Substitutions in a minibinder against the Klebsiella pneumoniae deoxyribose operon repressor

The binder covers a largely hydrophobic stretch of β-sheet on the deoxyribose operon repressor of Klebsiella pneumoniae, together with an adjoining helix and nearby loops. One strand of the 68-residue binder pairs with the edge of this sheet, while its helices lie across the sheet's face. All structures and effects described here are computed, with each outcome taken from a prediction rather than an assay.

Target sequence: MGEFHASNAIFMPLSLEDTLSHLSPDIAFYSAAGIDCEQGATCYNLEELPVKHWAMRHARYHVLVVDHSKFGKVRPARMGALAKFDVIASDICPDDELVALAKAQQISLLY

Starting binder sequence: GFFFSDFFFVFNDDEILRKFDFSEEEKEEVEEAFNAIRKGKPISKERLKNLLELIEKFYNIDFEFELQ

Modelled complex:
């Protein structure tokens, strides 16, 4: 049954990859519900992972966008290690541990 | 600070340029930023900030509500 998002009147495809194969992304922007030096970027809803993982494999440039309320938080759905992102953008400067990790992994910080 | 709800999306420059009413100068900057991405070159922090503000504005138009 494909009415999980019935307000949009869109049938969900049987294969996410087939639907997305027609895209050639340049840049992907991601939000997250948690950002942690060991566990990486995480979100609440497992249903978001297939498309986020697809973008992480196929986009040329990856920008993680979080506010400071997400620092040090780990949620159930793991998006990936922080090193997968080219940029981490936030509203304030992250703590020393995250800054040191970003420098070591060549991740650009924007704040 | 900014409060971000859950989002994800993927961009090509032609989609952005069609959806926004950019000045000619702004269009050129977007095109050069995307050309740099395609060549594997870094985007300046200023250009990335401008793109992020655009994304937030676009999302806010479509999403009036968010949850904490």
């Amino acid at each position: 049954m494909g009415e999980f998002h019935a307000s949009n009147a869109i049938f969900m495809p049987l294969s996410l990859e087939d639907t997305l194969s027609h895209l050639s992304p340049d840049i992907a922007f991601y939000s997250a519900a948690g950002i942690d030096c060991e566990q990486g970027a995480t979100c609440y809803n497992l249903e978001e992972l297939p498309v986020k993982h697809w973008a992480m494999r196929h986009a040329r440039y990856h920008v993680l966008v979080v506010d400071h309320s997400k620092f040090g938080k780990v949620r159930p759905a793991r998006m990936g290690a922080l090193a997968k992102f080219d940029v981490i953008a936030s509203d304030i400067c992250p703590d020393d541990e995250l800054v040191a990790l970003a420098k070591a992994q060549q991740i650009s910080l924007l704040y | 600070g900014f409060f971000f709800s859950d989002f994800f999306f993927v961009f090509n420059d032609d989609e952005i340029l069609r959806k926004f009413d950019f000045s000619e100068e702004e269009k050129e900057e977007v095109e050069e930023a995307f050309n740099a991405i395609r060549k594997g070159k870094p985007i300046s922090k200023e250009r990335l900030k401008n793109l992020l503000e655009l994304i937030e504005k676009f999302y806010n138009i479509d999403f009036e509500f968010e949850l904490q």

In the starting model, binder F7, F9 and F11 form backbone hydrogen bonds along the target between D26 and S31. Binder F8 reaches the target helix at V51, K52 and A55. The binder's second helix covers target D26, I27, R60 and Y61, and its third helix covers target F29, V87 and L110. Substitutions always refer to the binder. Each mutant is compared with the parent, the best design so far, which is replaced only when a mutant improves on it.

F2N/I37Y can be thought of as a predicted downgrade to binding. In the parent, binder F2 only grazes target D67, whereas I37, in the second helix, sits against target D26, I27, R60 and Y61. The mutant has no reliable pose from which to read new contacts. A tyrosine may be too bulky for the isoleucine's place, although the two substitutions cannot be separated.

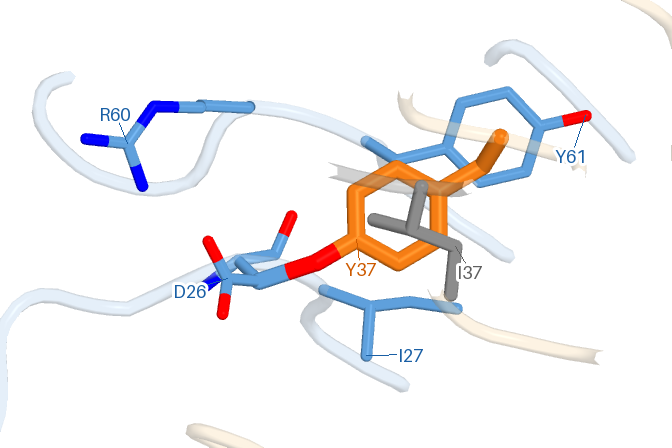
I37Y beside target D26, I27, R60 and Y61, with the old side chain gray, the new one orange and target residues blue. Here and below, any dashes link polar atoms that lie close in one sampled model; a bond that most other predictions lack is treated as absent in the text.

With D6Y/F7W, the binder is predicted to bind about as tightly as the parent. Tyrosine at loop position 6 removes an acid from beside target E48 but makes only glancing contact. Binder W7 keeps the backbone hydrogen bonds to target S31, while its packing moves from target S31 and V65 to H5 as the pose shifts. Any relief of charge repulsion brings no net benefit, and the parent is retained.

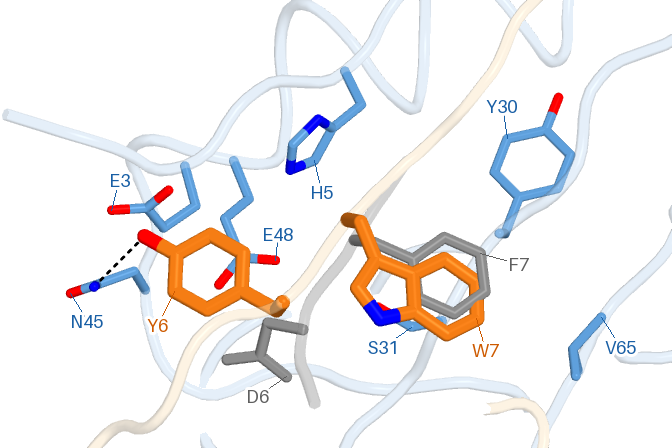
F7W and D6Y with target H5, S31, E48 and V65.

As a result of F4H/L51R/I55L, predicted affinity is lost. Binder F4 lies in a loop without a consistent target contact, while L51 and I55 face target F29 from the third helix, L51 only marginally. The mutant cannot be placed with confidence. Arginine at 51 is a plausible cause, since it would bring a charge to a hydrophobic surface.

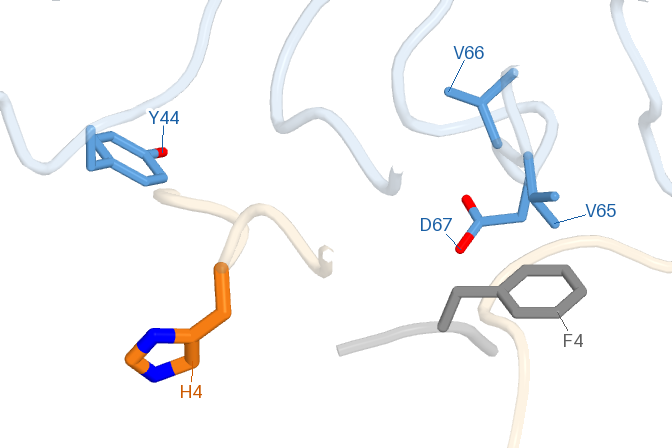
F4H near target Y44, V65, V66 and D67, with the mutant laid onto the parent's pose.

The variant L51M/I55L is computed to be neutral for binding. Flexible, nonpolar M51 packs against target I27 and F29, where leucine scarcely reached, and L55 maintains the contact with F29. The pose shifts, and binder S5 loses its backbone hydrogen bond to target S31. The parent stays, but the tolerance of I55L here suggests that it did not by itself cause the preceding loss.

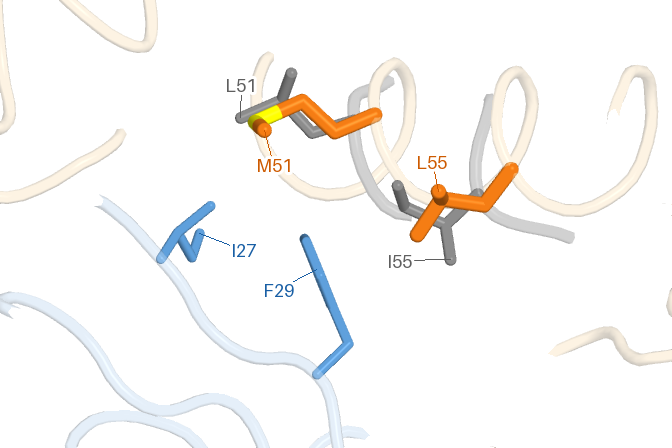
L51M and I55L with target I27 and F29.

Predicted affinity for N12R/I37L/I43V is compromised. All three positions touch the target in the parent: binder N12 hydrogen-bonds to target D26 and the backbone of S24, I37 packs around target I27 and Y61, and I43 also rests on Y61. No dependable pose emerges for the mutant. Replacing a short hydrogen-bonding group while reshaping two neighboring hydrophobic contacts may disturb too much at once.

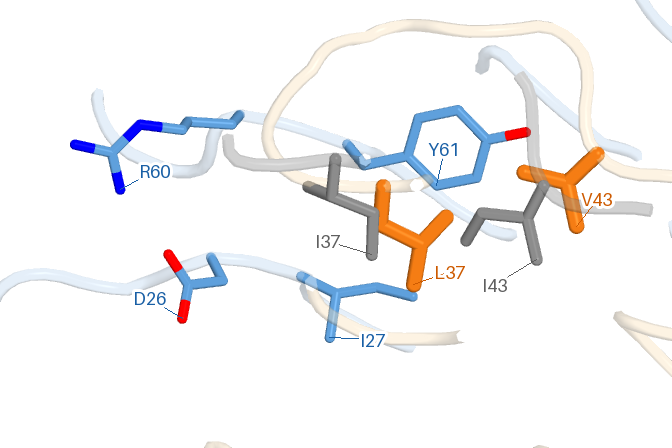
I37L and I43V with target D26, I27, R60 and Y61, with the mutant laid onto the parent's pose.

In the presence of F3Y/F7Y/I55V, modelled binding appears essentially unaffected. Binder position 3 makes no lasting contact either way. Y7 preserves the backbone bonds to target S31 but gives up packing on S31 and V65, and the smaller V55 still reaches target F29. In the shifted pose, binder V10, L51 and F65 gain packing on target A28, F29 and V66, respectively. Gains and losses may cancel, and the parent is unchanged.

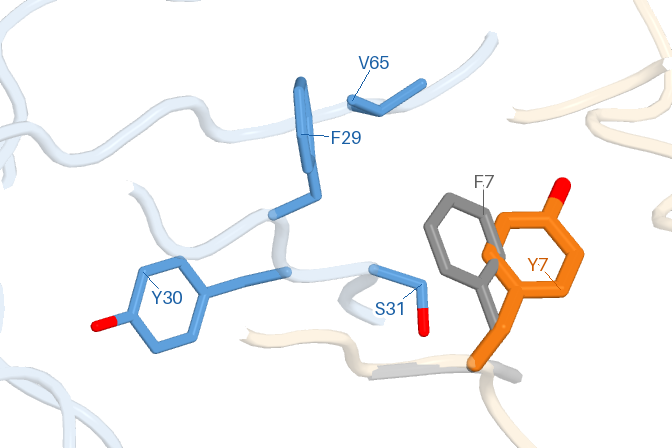
F7Y with target F29, Y30, S31 and V65.

P42K/L48I amounts to a predicted upgrade to binding and becomes the parent. In the loop before the third helix, K42 hydrogen-bonds to the backbone of target Q106, an interaction that proline's side chain cannot make. Binder I48 keeps leucine's contacts with target V87 and L110 and adds Y61 and V63, suggesting that its branched shape suits this part of the sheet. As the pose shifts, binder I43 gains a backbone hydrogen bond to target Y61 and Q68 engages target Y111, while binder S5 and K49 lose contacts. Either substitution could carry the gain.

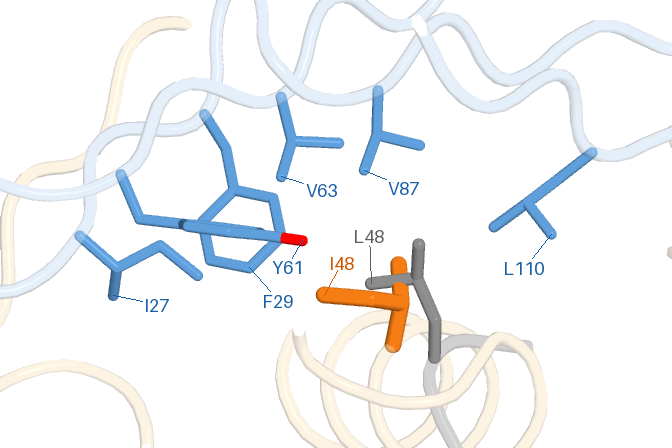
L48I with target Y61, V63, V87 and L110.

With F8R/E66D, the binder is expected to bind less tightly. In the parent, the strand residue F8 packs against target Y30, V51, K52 and A55, whereas binder E66 has no stable contact. The mutant's position on the target is uncertain. Arginine is the likelier culprit, because it would put a positive charge in a mostly nonpolar site beside target K52.

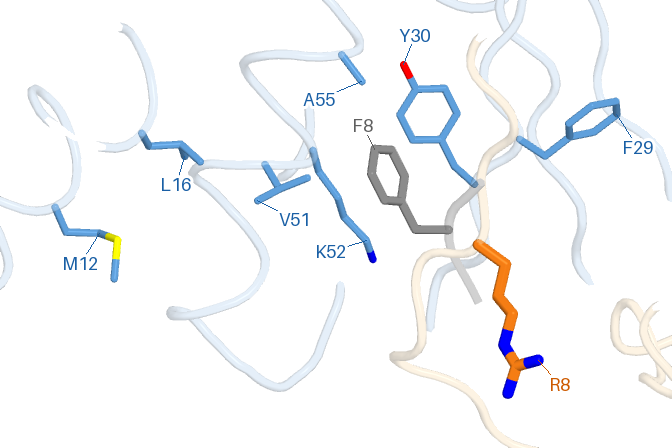
F8R with target Y30, V51, K52 and A55.

As a result of R47F/Y59F/E66L, predicted affinity is gained, and all three substitutions are carried forward. None of the new side chains contacts the target consistently, and of the old ones only Y59 brushed target G2. The pose shifts, bringing binder L52 onto target V65 while K45 loses its packing on target L110 and Q68 leaves target Y111. The contacts do not explain the improvement.

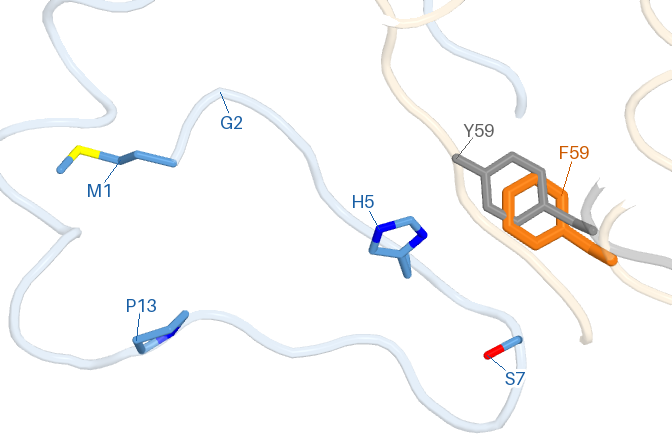
Y59F near target M1, G2 and H5.

The variant F2R/D6P/F8V is predicted to stabilize binding and is the new parent. Binder R2 gives up phenylalanine's packing on target N45. P6 packs against target S31, which aspartate hardly touched, and may stiffen the loop leading into the strand. V8 retains target Y30, V51 and A55 but not K52, so this site evidently does not require an aromatic ring. The gain, which cannot be assigned to one substitution, comes despite a shift that costs binder F7 its packing on target F29 and Y30 and a backbone bond to S31.

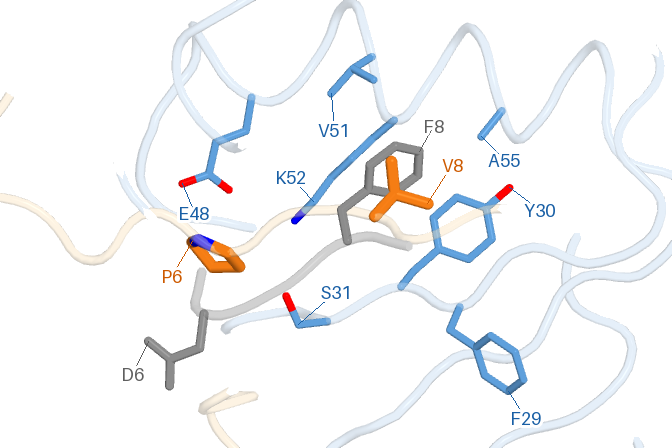
F8V and D6P with target Y30, S31, V51, K52 and A55.

Predicted affinity for I37T/D62T/F63I is severely compromised. Binder T37 holds only target Y61, losing D26, I27 and R60, although I43 reaches target I27 in the shifted pose. In the C-terminal loop, position 62 remains out of steady contact and I63 merely skims target V65. The smaller, more polar threonine probably leaves the patch underfilled. Together with the tyrosine and leucine mutants, this suggests a need for isoleucine's particular shape at 37, though none tests that position alone.

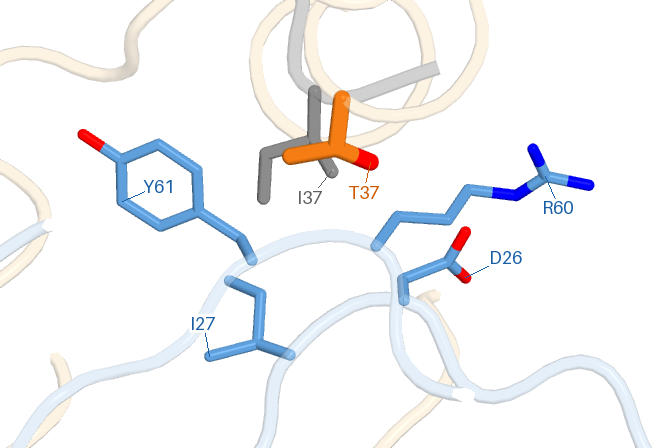
I37T with target D26, I27, R60 and Y61.

In the presence of K42Y/I55V/F65M, computed binding appears diminished. Binder Y42 loses the hydrogen bond to target Q106, and the adjacent I43 loses its backbone bond to target Y61. V55 and M65 now only graze target F29 and D67, respectively, where their predecessors packed. Binder F7 recovers its lost contacts in the shifted pose, but this does not compensate. Since I55V was tolerated in an earlier combination, the changes at 42 and 65 are the stronger suspects.

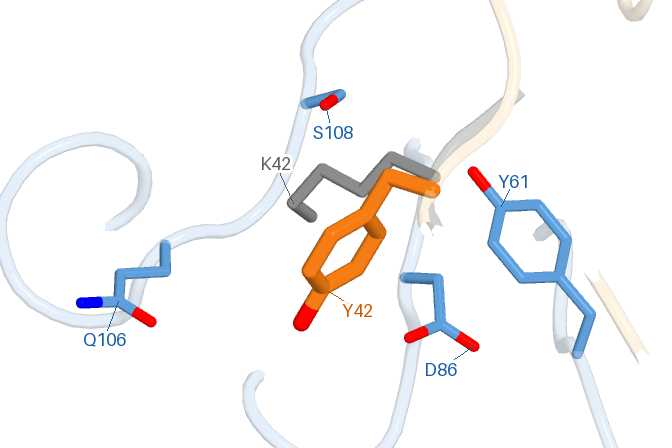
K42Y with target Y61, D86, Q106 and S108.

K49R/L51M can be regarded as an upgrade to predicted binding, and both substitutions are kept. In the third helix, R49 packs against target L110, which lysine scarcely met, and M51 extends leucine's contact with target F29 to I27. The pose shifts, restoring binder F7's contacts with target F29, Y30 and S31 while V8 leaves target V51. Because L51M was earlier part of a neutral mutant, the benefit may depend on R49 or on the changed background.

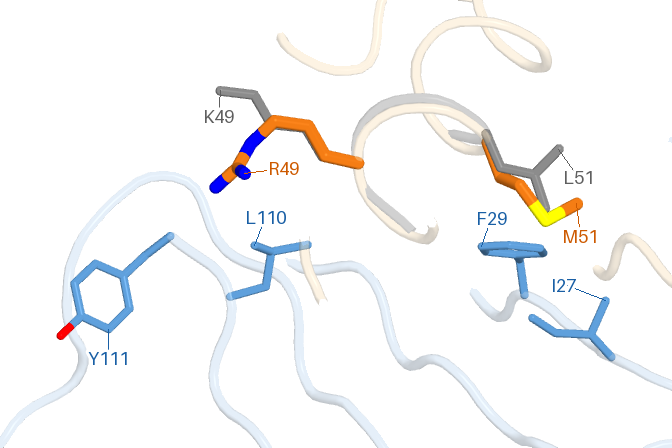
L51M and K49R with target I27, F29, L110 and Y111.

With D13E/K19I/F65I, the binder is predicted to bind more tightly, and this mutant becomes the parent. Binder F65 has no steady contact in the preceding model, but I65 packs among target V65, D67, A89, S90 and D91, suggesting that a compact, branched side chain fits better there. In the first helix, D13 placed like charge near target D26, whereas E13 makes a backbone hydrogen bond to it; position 19 stays away from the interface. Binder V8 regains target V51 and R38 adds target R60, while V10 leaves target A28 and N12 loses its hydrogen bonds. I65 is the most visible gain, but its effect is not isolated.

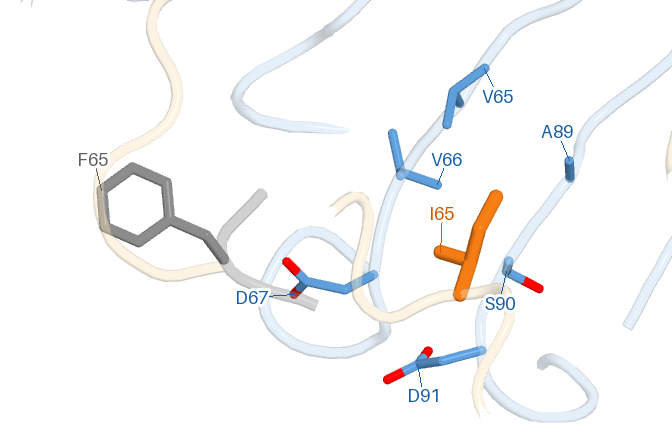
F65I with target V65, D67, A89, S90 and D91, with the old binder laid onto the new pose.

As a result of S5P/A33G, expected affinity falls. Binder S5 hydrogen-bonds to the backbone of target A6, whereas P5 lacks this bond and only brushes target S31. Position 33 makes no regular contact, but glycine may loosen the second helix. Binder K45 gains packing on target L110, yet M51 loses target I27 and E64 approaches the like-charged target D91. The parent is retained.

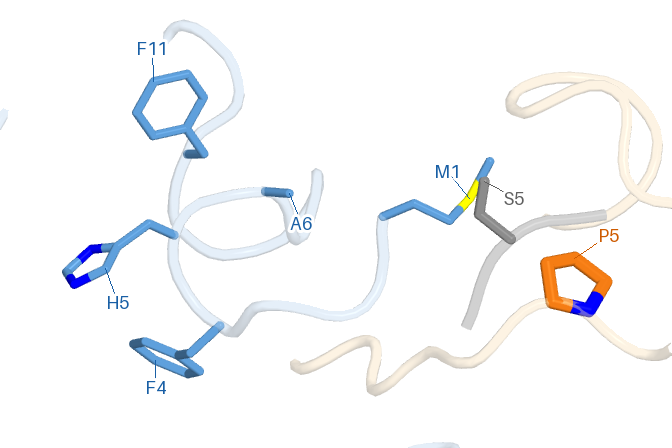
S5P with target F4, H5 and A6.

The variant P6N/V8I/R49M is neutral for predicted binding and is not adopted. Binder N6 packs on target E48 as proline does in this parent, and I8 meets the same target Y30, V51 and K52 as valine. M49 keeps the packing on target L110 but loses arginine's hydrogen bond to the backbone of target Y111. Binder K45 gains target L110 while M51 loses target I27. Largely conserved packing probably accounts for the similar outcome.

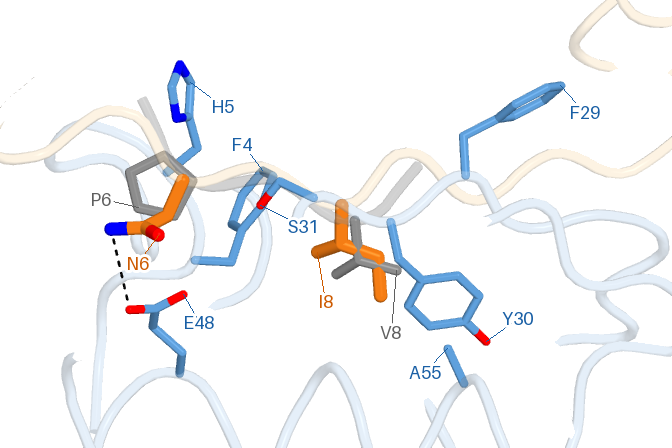
V8I and P6N with target Y30, S31 and E48.

The best design overall is the parent established by D13E/K19I/F65I, which also carries P42K/L48I, R47F/Y59F/E66L, F2R/D6P/F8V and K49R/L51M. It is predicted to bind far better than the starting design, with a confidently modelled interface.

Final binder sequence: GRFFSPFVFVFNEDEILRIFDFSEEEKEEVEEAFNAIRKGKKISKEFIRNMLELIEKFFNIDFEILLQ

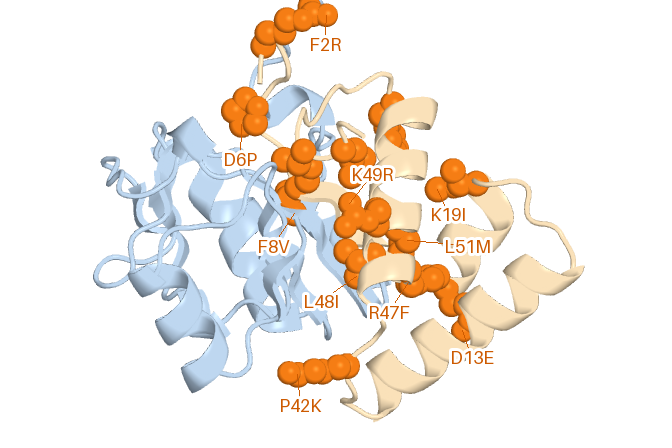
The final complex, with the target pale blue, the binder pale orange and side chains that differ from the start as orange spheres.

The predictions favor a binder that pairs its backbone with the target's sheet edge, through binder F7, F9 and F11, and covers the sheet's face with well-fitted hydrophobic side chains. Binder position 8 suits a nonpolar residue against target Y30 and V51, with valine sufficient. Isoleucine is favored at binder 37 against target I27 and Y61, at 48 against target V63, V87 and L110, and at 65 beside target V65 and A89. Binder M51, L52 and I55 cover target F29, with some latitude among nonpolar residues at 51 and 55. Around this core, the favored polar contacts are binder R38's salt bridge with target D26 and hydrogen bonds from binder S5, K42 and K45 to the target backbone, while position 49 accepts a long side chain over target L110. The predictions argue against arginine at binder 8 or 51, tyrosine, leucine or threonine at 37, and loss of the hydrogen-bonding side chains at 5 and 42. Each of these preferences is inferred from mutants with several substitutions.